Scientist: The target is a bacterial glycosyl transferase family 28 C-terminal domain-containing protein, possibly a single domain of it: MIFVTVGSRNYPFDRLFKRLDALYEDGTLTESMFAQIGTSTYKPKNYDFKEFVSPEEFVELIEKADIVVTHGASGSIMKALNAGKKVIAVTRLEKYGEHINDHQIQNNEAFSSNKYVLMADLELDDLGECFKKIYNGTADIVPWENKDPLAIVKMIDKFIQENW

The starting design is a minibinder of 78 residues: MKRKIRKLYRLLKKLYKEAPGNAFVIDALNEIQDQLDEADEIAKAEEEPSEETQKEIRRRLDNVVRSLRKLKRQILAQ

Structure prediction before any mutation:
Amino acid sequence: MIFVTVGSRNYPFDRLFKRLDALYEDGTLTESMFAQIGTSTYKPKNYDFKEFVSPEEFVELIEKADIVVTHGASGSIMKALNAGKKVIAVTRLEKYGEHINDHQIQNNEAFSSNKYVLMADLELDDLGECFKKIYNGTADIVPWENKDPLAIVKMIDKFIQENW
Amino acid sequence: MKRKIRKLYRLLKKLYKEAPGNAFVIDALNEIQDQLDEADEIAKAEEEPSEETQKEIRRRLDNVVRSLRKLKRQILAQ
């Protein structure tokens, strides 16, 4: 099962849900999906969806999933990774009215550069390839692990000492 | 000033790479990047900024460094 979550906040992400329907229509996706669509106005045609889920439902959906598709919110990503799930990260963009800014780019890149998630391109053109890589076992991802935040302290101290 | 801005962007890139596993660190880096972006916009607005504009850029970069020190203290207090 695939679980898709875009959070509970005030911005639509209709282009994601349209793209997911297109992947069912072209045969790329055949397994069941449940999508938490939030305030999105597009209604999926090929998979089950709900606007919002309870915290208990969210935990249950995460645990049932083999693949989690989630937006660039660090909390959502970390919940899926802590449950040992393969994650495809999709990015809300300001230009499409999906977020107040483009910070989801940096958020998703932080996890993707460490190979903890597959990050779909910003236009979602490669979303089908992200699924295929997971299905084929060729996804360039590694098990998630917490990083020591003291490395951040050391980098800040060194920078300030050398440059300021 | 533009060299210091570039060095700060390089630091932020490295810090973002180390940030996964801690949502408050990522949120703090987003705020710091916003501050740096504002200084960069001022620096890019003129090819040869006036002395007053250069003073404003320096003040904003000092604030970026203060925010980095604050983030360090928050991490150590955890």

Where do they meet?

Colleague: Binder helices 1 and 3 cover a hydrophobic stretch of the target that includes I152, M155, I156, F159 and W164. Loop residue P20 and helix 2 of the binder reach a second patch, where target A110 and F111 lie near the polar H103 and N107. All structures and binding effects here are computed estimates, untested by experiment.

Scientist: What happens with P to F at position 20, in the binder's loop?

Colleague: That mutant ranks lower, so the starting design remains our template, the best design so far. Proline rests against target A110, F111 and Y116. Phenylalanine keeps these and adds N114 and W144, but binder I26 leaves target F111 and binder N30 loses its hydrogen bond to target N107. The large ring may be awkward to accommodate.

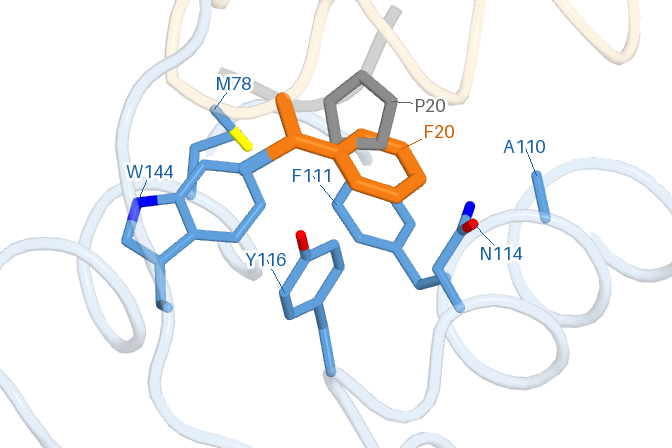
P to F at binder position 20, with the old side chain gray, the new one orange, and target residues including F111, Y116 and W144 blue. In every panel, a dashed line is a polar contact in that particular model; the description keeps to bonds found in a majority of the models.

Scientist: How about K to S at position 7 with D to I at position 62?

Colleague: The pair is expected to hurt. In helix 1, serine still touches target F159 but lacks lysine's hydrogen bond to N163. In helix 3, isoleucine cannot replace aspartate's hydrogen bond to target W164 and finds no lasting partner. The binder shifts, suggesting that these polar links help position it, though neither edit can be blamed alone.

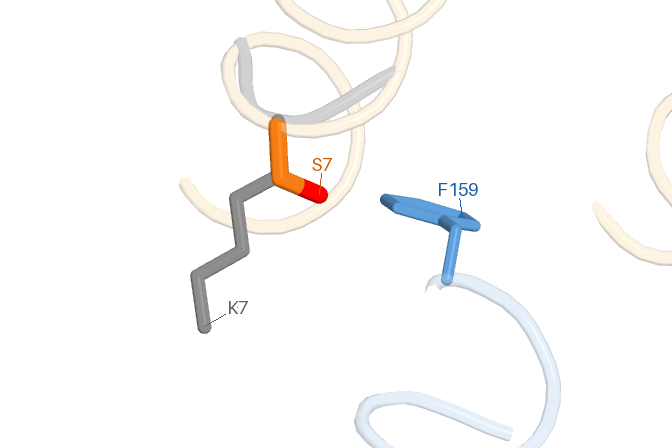
K to S at position 7 beside target F159, with the old binder laid onto the new pose.

Scientist: And K to R at position 17 with P to V at position 20?

Colleague: The ranking is about the same, and the template stays. Arginine keeps the backbone hydrogen bond to target N114 and adds contact with S113. Valine retains proline's partners and reaches target W144 and K147. The links from binder I26 to target F111 and from binder N30 to target N107 disappear again, perhaps offsetting those gains.

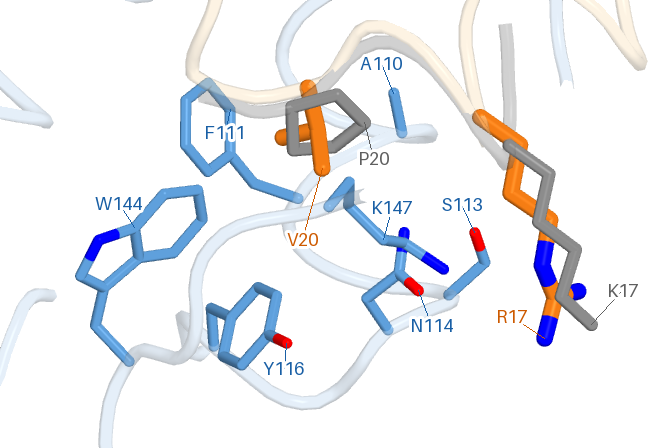
K to R at position 17 and P to V at position 20, with target F111, S113, N114 and W144.

Scientist: What does Y to R at position 16 do, in helix 1?

Colleague: It is predicted to bind about equally well and is not adopted. Both side chains lie against target Q106, so a long arginine can apparently stand in for the aromatic ring.

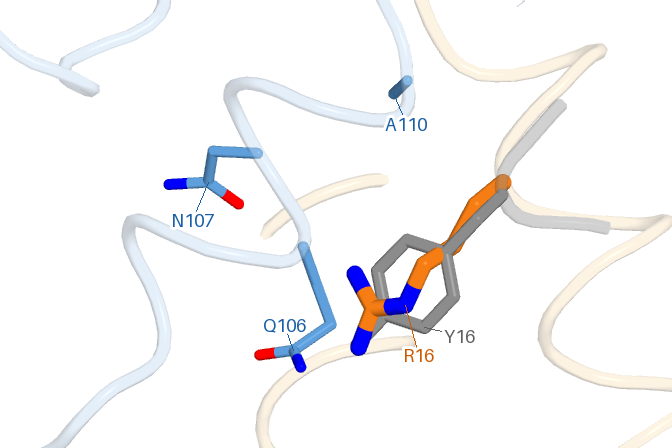
Y to R at position 16, with target Q106, N107 and A110.

Scientist: What about K to R at both positions 2 and 14?

Colleague: This mutant ranks higher and becomes the template. Both edits are in helix 1 and preserve the positive charge. Position 2 has no stable target contact with either side chain, while position 14 leans on target M155 with both. The contacts don't explain the gain or show which edit matters.

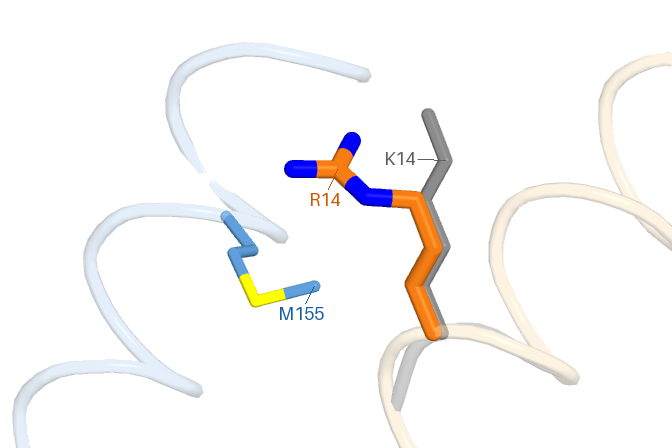
K to R at position 14, beside target M155.

Scientist: Suppose we combine Y to T at position 16 and E to I at position 18.

Colleague: That is expected to be a much weaker binder. Threonine touches target F111 instead of Q106. Isoleucine keeps glutamate's contacts with target I152 and M155 and adds A151, but cannot form the salt bridge that the template's E18 makes with target K147. Binder P20 also loses target A110 and W144. Removing the charge could contribute, as could shortening residue 16.

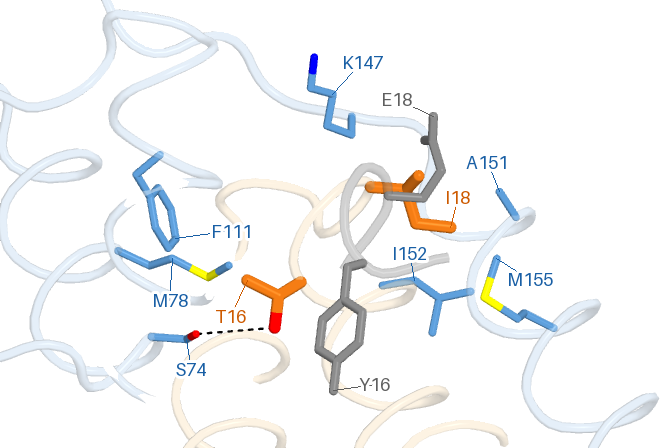
Y to T at position 16 and E to I at position 18, with target F111, K147, I152 and M155.

Scientist: How does N to H at position 30 fare, in helix 2?

Colleague: It is inferior by the score. Asparagine sits against target H103 and hydrogen bonds to N107, whereas histidine keeps only the H103 contact. Binder I26 also comes off target F111. The compact amide seems to suit this polar spot better than a ring.

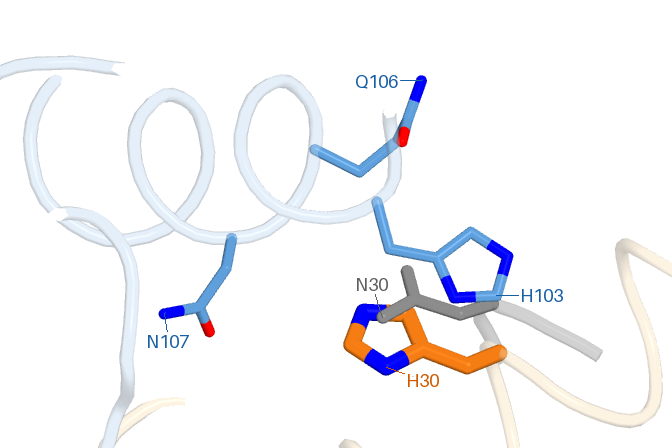
N to H at position 30, with target H103, Q106 and N107.

Scientist: And N to Y at position 30?

Colleague: Tyrosine is predicted to bind worse too. It touches target H103 and Q106, but the hydrogen bond to N107 is gone, as is the salt bridge between binder E18 and target K147. Its extra reach apparently fails to compensate.

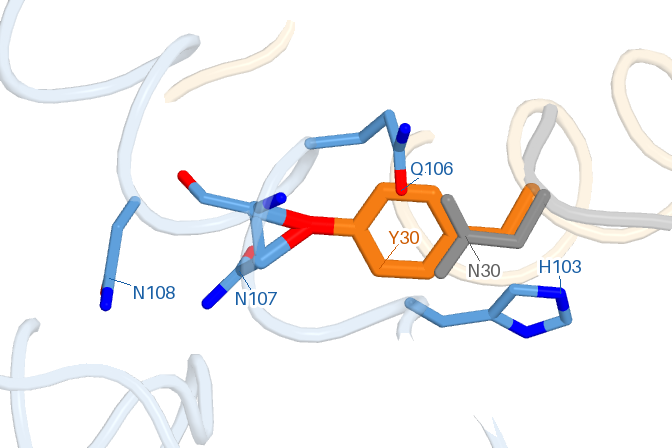
N to Y at position 30, with target H103, Q106, N107 and N108.

Scientist: Back in the loop, what about G to W at position 21?

Colleague: It ranks lower. Glycine only grazes the target, while tryptophan lies against target M78, A110, F111, Y116 and W144. However, neighboring binder P20 trades target A110 and F111 for P149 and I152, and binder E18 loses target I152. The new ring appears to displace proline from a surface it already covers.

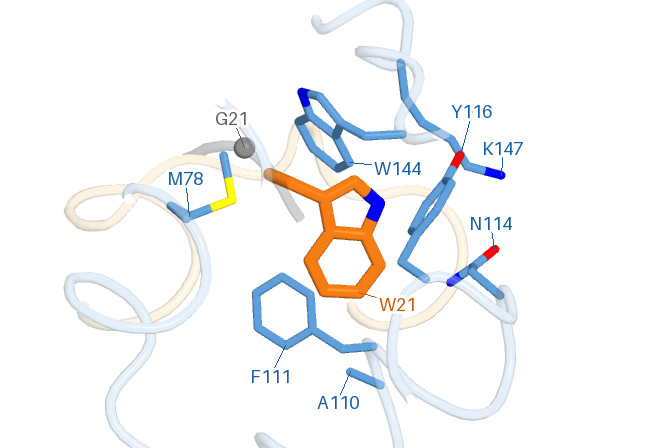
G to W at position 21, with target M78, A110, F111, Y116 and W144.

Scientist: And G to F at position 21?

Colleague: That edit is expected to hurt badly. Phenylalanine contacts target N82, with a backbone hydrogen bond to N146, and the binder changes position. Binder P20 again leaves target A110 and F111. Both aromatic mutants suggest that the loop benefits from glycine's small size or backbone freedom.

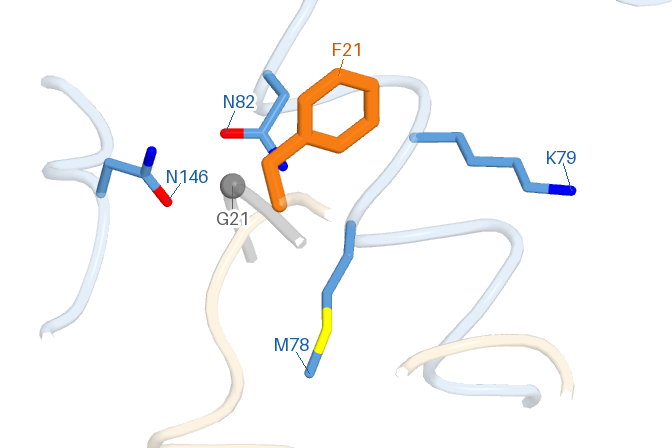
G to F at position 21 near target N82 and N146, with the old binder laid onto the new pose.

Scientist: What comes of N to F at position 22 together with N to H at position 30?

Colleague: The mutant ranks far lower. In the loop, phenylalanine turns a glancing contact with target P149 into a closer one, but histidine loses target H103 and N107 and merely brushes target G75. The binder shifts, giving up its Y16, K17 and E18 links to target Q106, N114 and K147, respectively. Histidine is already unfavorable alone, though that doesn't tell us what phenylalanine does by itself.

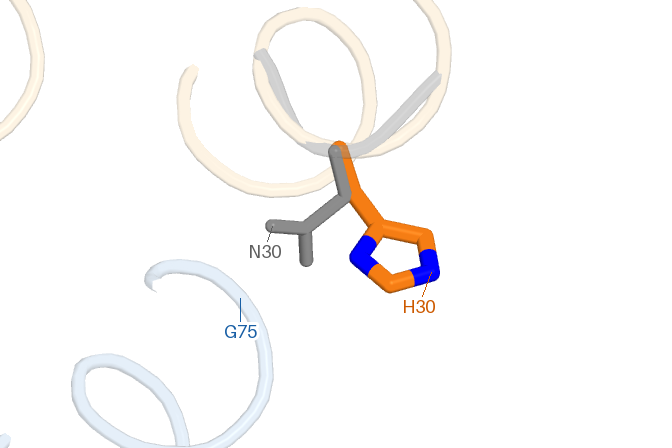
N to H at position 30 near target G75, with the old binder laid onto the new pose.

Scientist: What about I to M at position 26, in helix 2?

Colleague: Methionine is predicted to bind better, and it joins the template. It keeps isoleucine's contacts with target N107 and F111 and adds A110. Its flexible, unbranched side chain probably follows this largely nonpolar surface more closely.

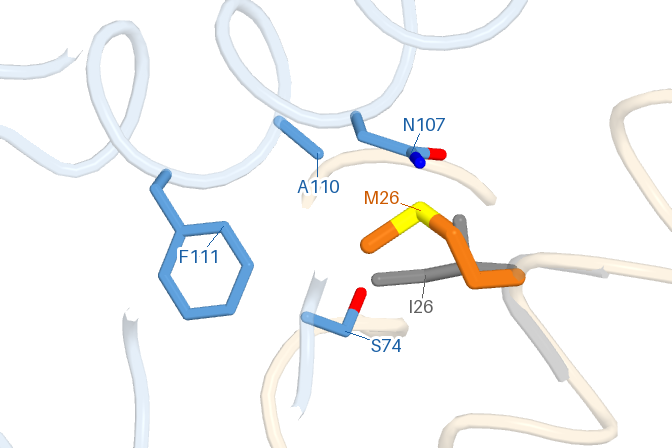
I to M at position 26, with target S74, N107, A110 and F111.

Scientist: And N to F at position 22 on its own?

Colleague: It is superior by the score and is carried forward. In this template asparagine touches target P149, while phenylalanine covers both P149 and K147, plausibly using the proline ring and lysine's hydrocarbon stem as a nonpolar ledge. The earlier pair has H30 and lacks M26, so an edit's value may depend on its company.

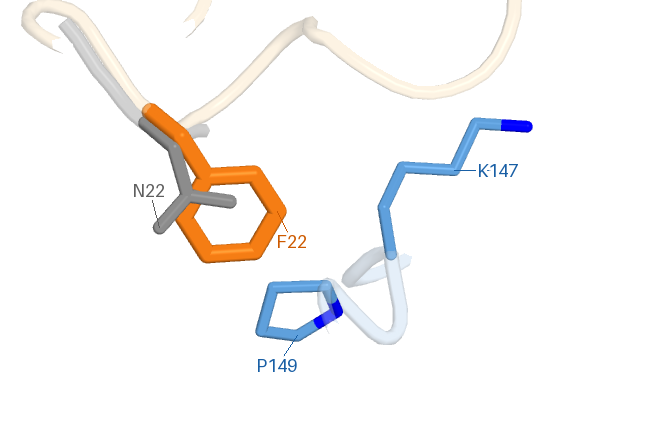
N to F at position 22, with target K147 and P149.

Scientist: How about K to R at position 17 with N to H at position 30?

Colleague: Together they are expected to make a weaker binder. Arginine keeps lysine's hydrogen bonds to target S113 and N114 and engages S113 further. Histidine retains target H103 and, this time, the bond to N107. Yet binder Y16 loses target A110, and binder M26 loses target F111. Histidine may disturb nearby packing even when it hydrogen bonds, but this mutant doesn't separate the edits.

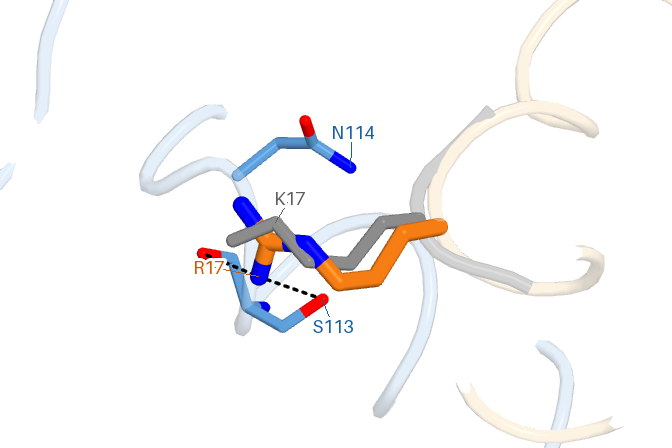
K to R at position 17, with target S113 and N114.

Scientist: What does E to A at position 18 do?

Colleague: It ranks lower than the template. Alanine still touches target I152 but gives up M155 and the salt bridge to K147, and binder M26 slips off target F111. Glutamate likely serves twice at this end of helix 1, packing with its stem and pairing charges with its tip.

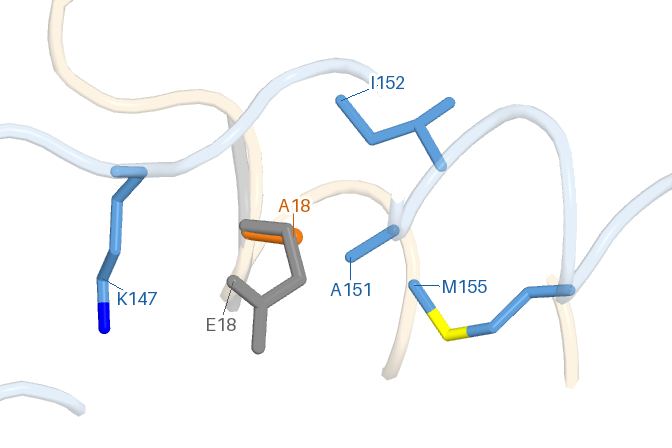
E to A at position 18, with target K147, I152 and M155.

Scientist: And P to V at position 20 by itself?

Colleague: Predicted binding is essentially unchanged, so proline stays. Valine keeps target A110, F111 and W144 and adds Y116 and K147. Meanwhile binder L11 loses target M155, binder M26 loses target F111, and binder K17 drops its bond to the backbone of target S113. The gains and losses may cancel.

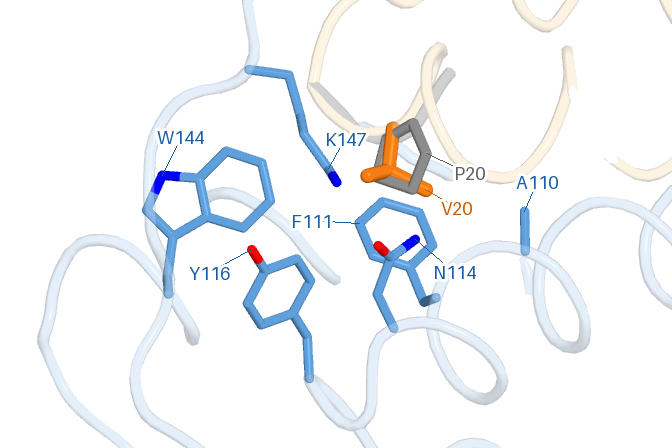
P to V at position 20, with target A110, F111, Y116, W144 and K147.

Scientist: What about M to K at position 26?

Colleague: That mutant is predicted to bind far worse. Methionine's contacts with target N107, A110 and F111 vanish, and lysine finds no steady replacement. The binder moves, and its Y16 leaves target Q106 and A110. Lysine is also long and flexible, so the likely problem is the cost of burying its charge against a mostly nonpolar patch.

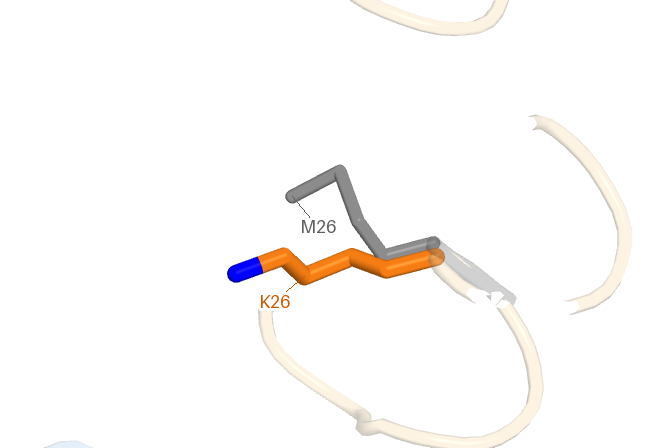
M to K at position 26, with the old binder laid onto the new pose.

Scientist: Which design is best overall?

Colleague: It is the template carrying K to R at positions 2 and 14, N to F at position 22 and I to M at position 26. It ranks far higher than the start, and its interface is predicted with confidence.

Its sequence is: MRRKIRKLYRLLKRLYKEAPGFAFVMDALNEIQDQLDEADEIAKAEEEPSEETQKEIRRRLDNVVRSLRKLKRQILAQ

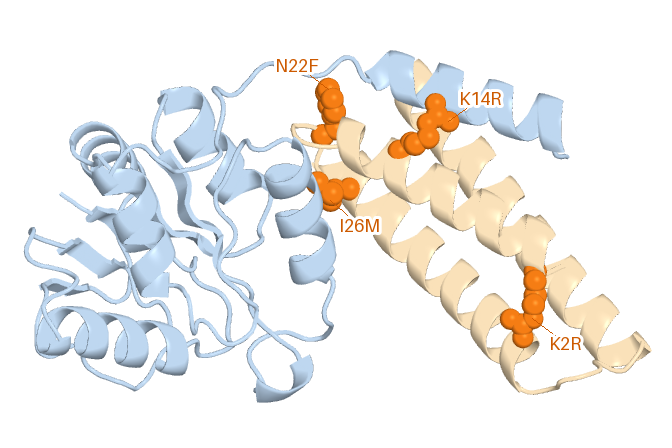
The whole final complex, with the target pale blue, the binder pale orange, and side chains that differ from the start as orange spheres.

Scientist: So what does this target want from a binder?

Colleague: The predictions favor a hydrophobic face with polar links around it. Binder L8, L11, L15, L61, V65, L68, I75 and L76 cover the target from P149 to W164, although no mutant probes them. The clearest gains come from a flexible nonpolar methionine at binder position 26, against target A110 and F111, and an aromatic ring at binder position 22, against target K147 and P149. Arginines at binder positions 2 and 14 are favored as a pair, for unclear reasons.

Among the binder's polar residues, the predictions favor keeping E18 opposite target K147, N30 opposite target N107, and probably K7 and D62 opposite target N163 and W164. The binder tolerates arginine at 16 and valine at 20. The things to avoid are aromatic rings at 20, 21 and 30, lysine at 26, and loss of the glutamate at 18. Added contacts are not expected to help merely because they are new, since a larger side chain often costs its neighbors their own hold on the target.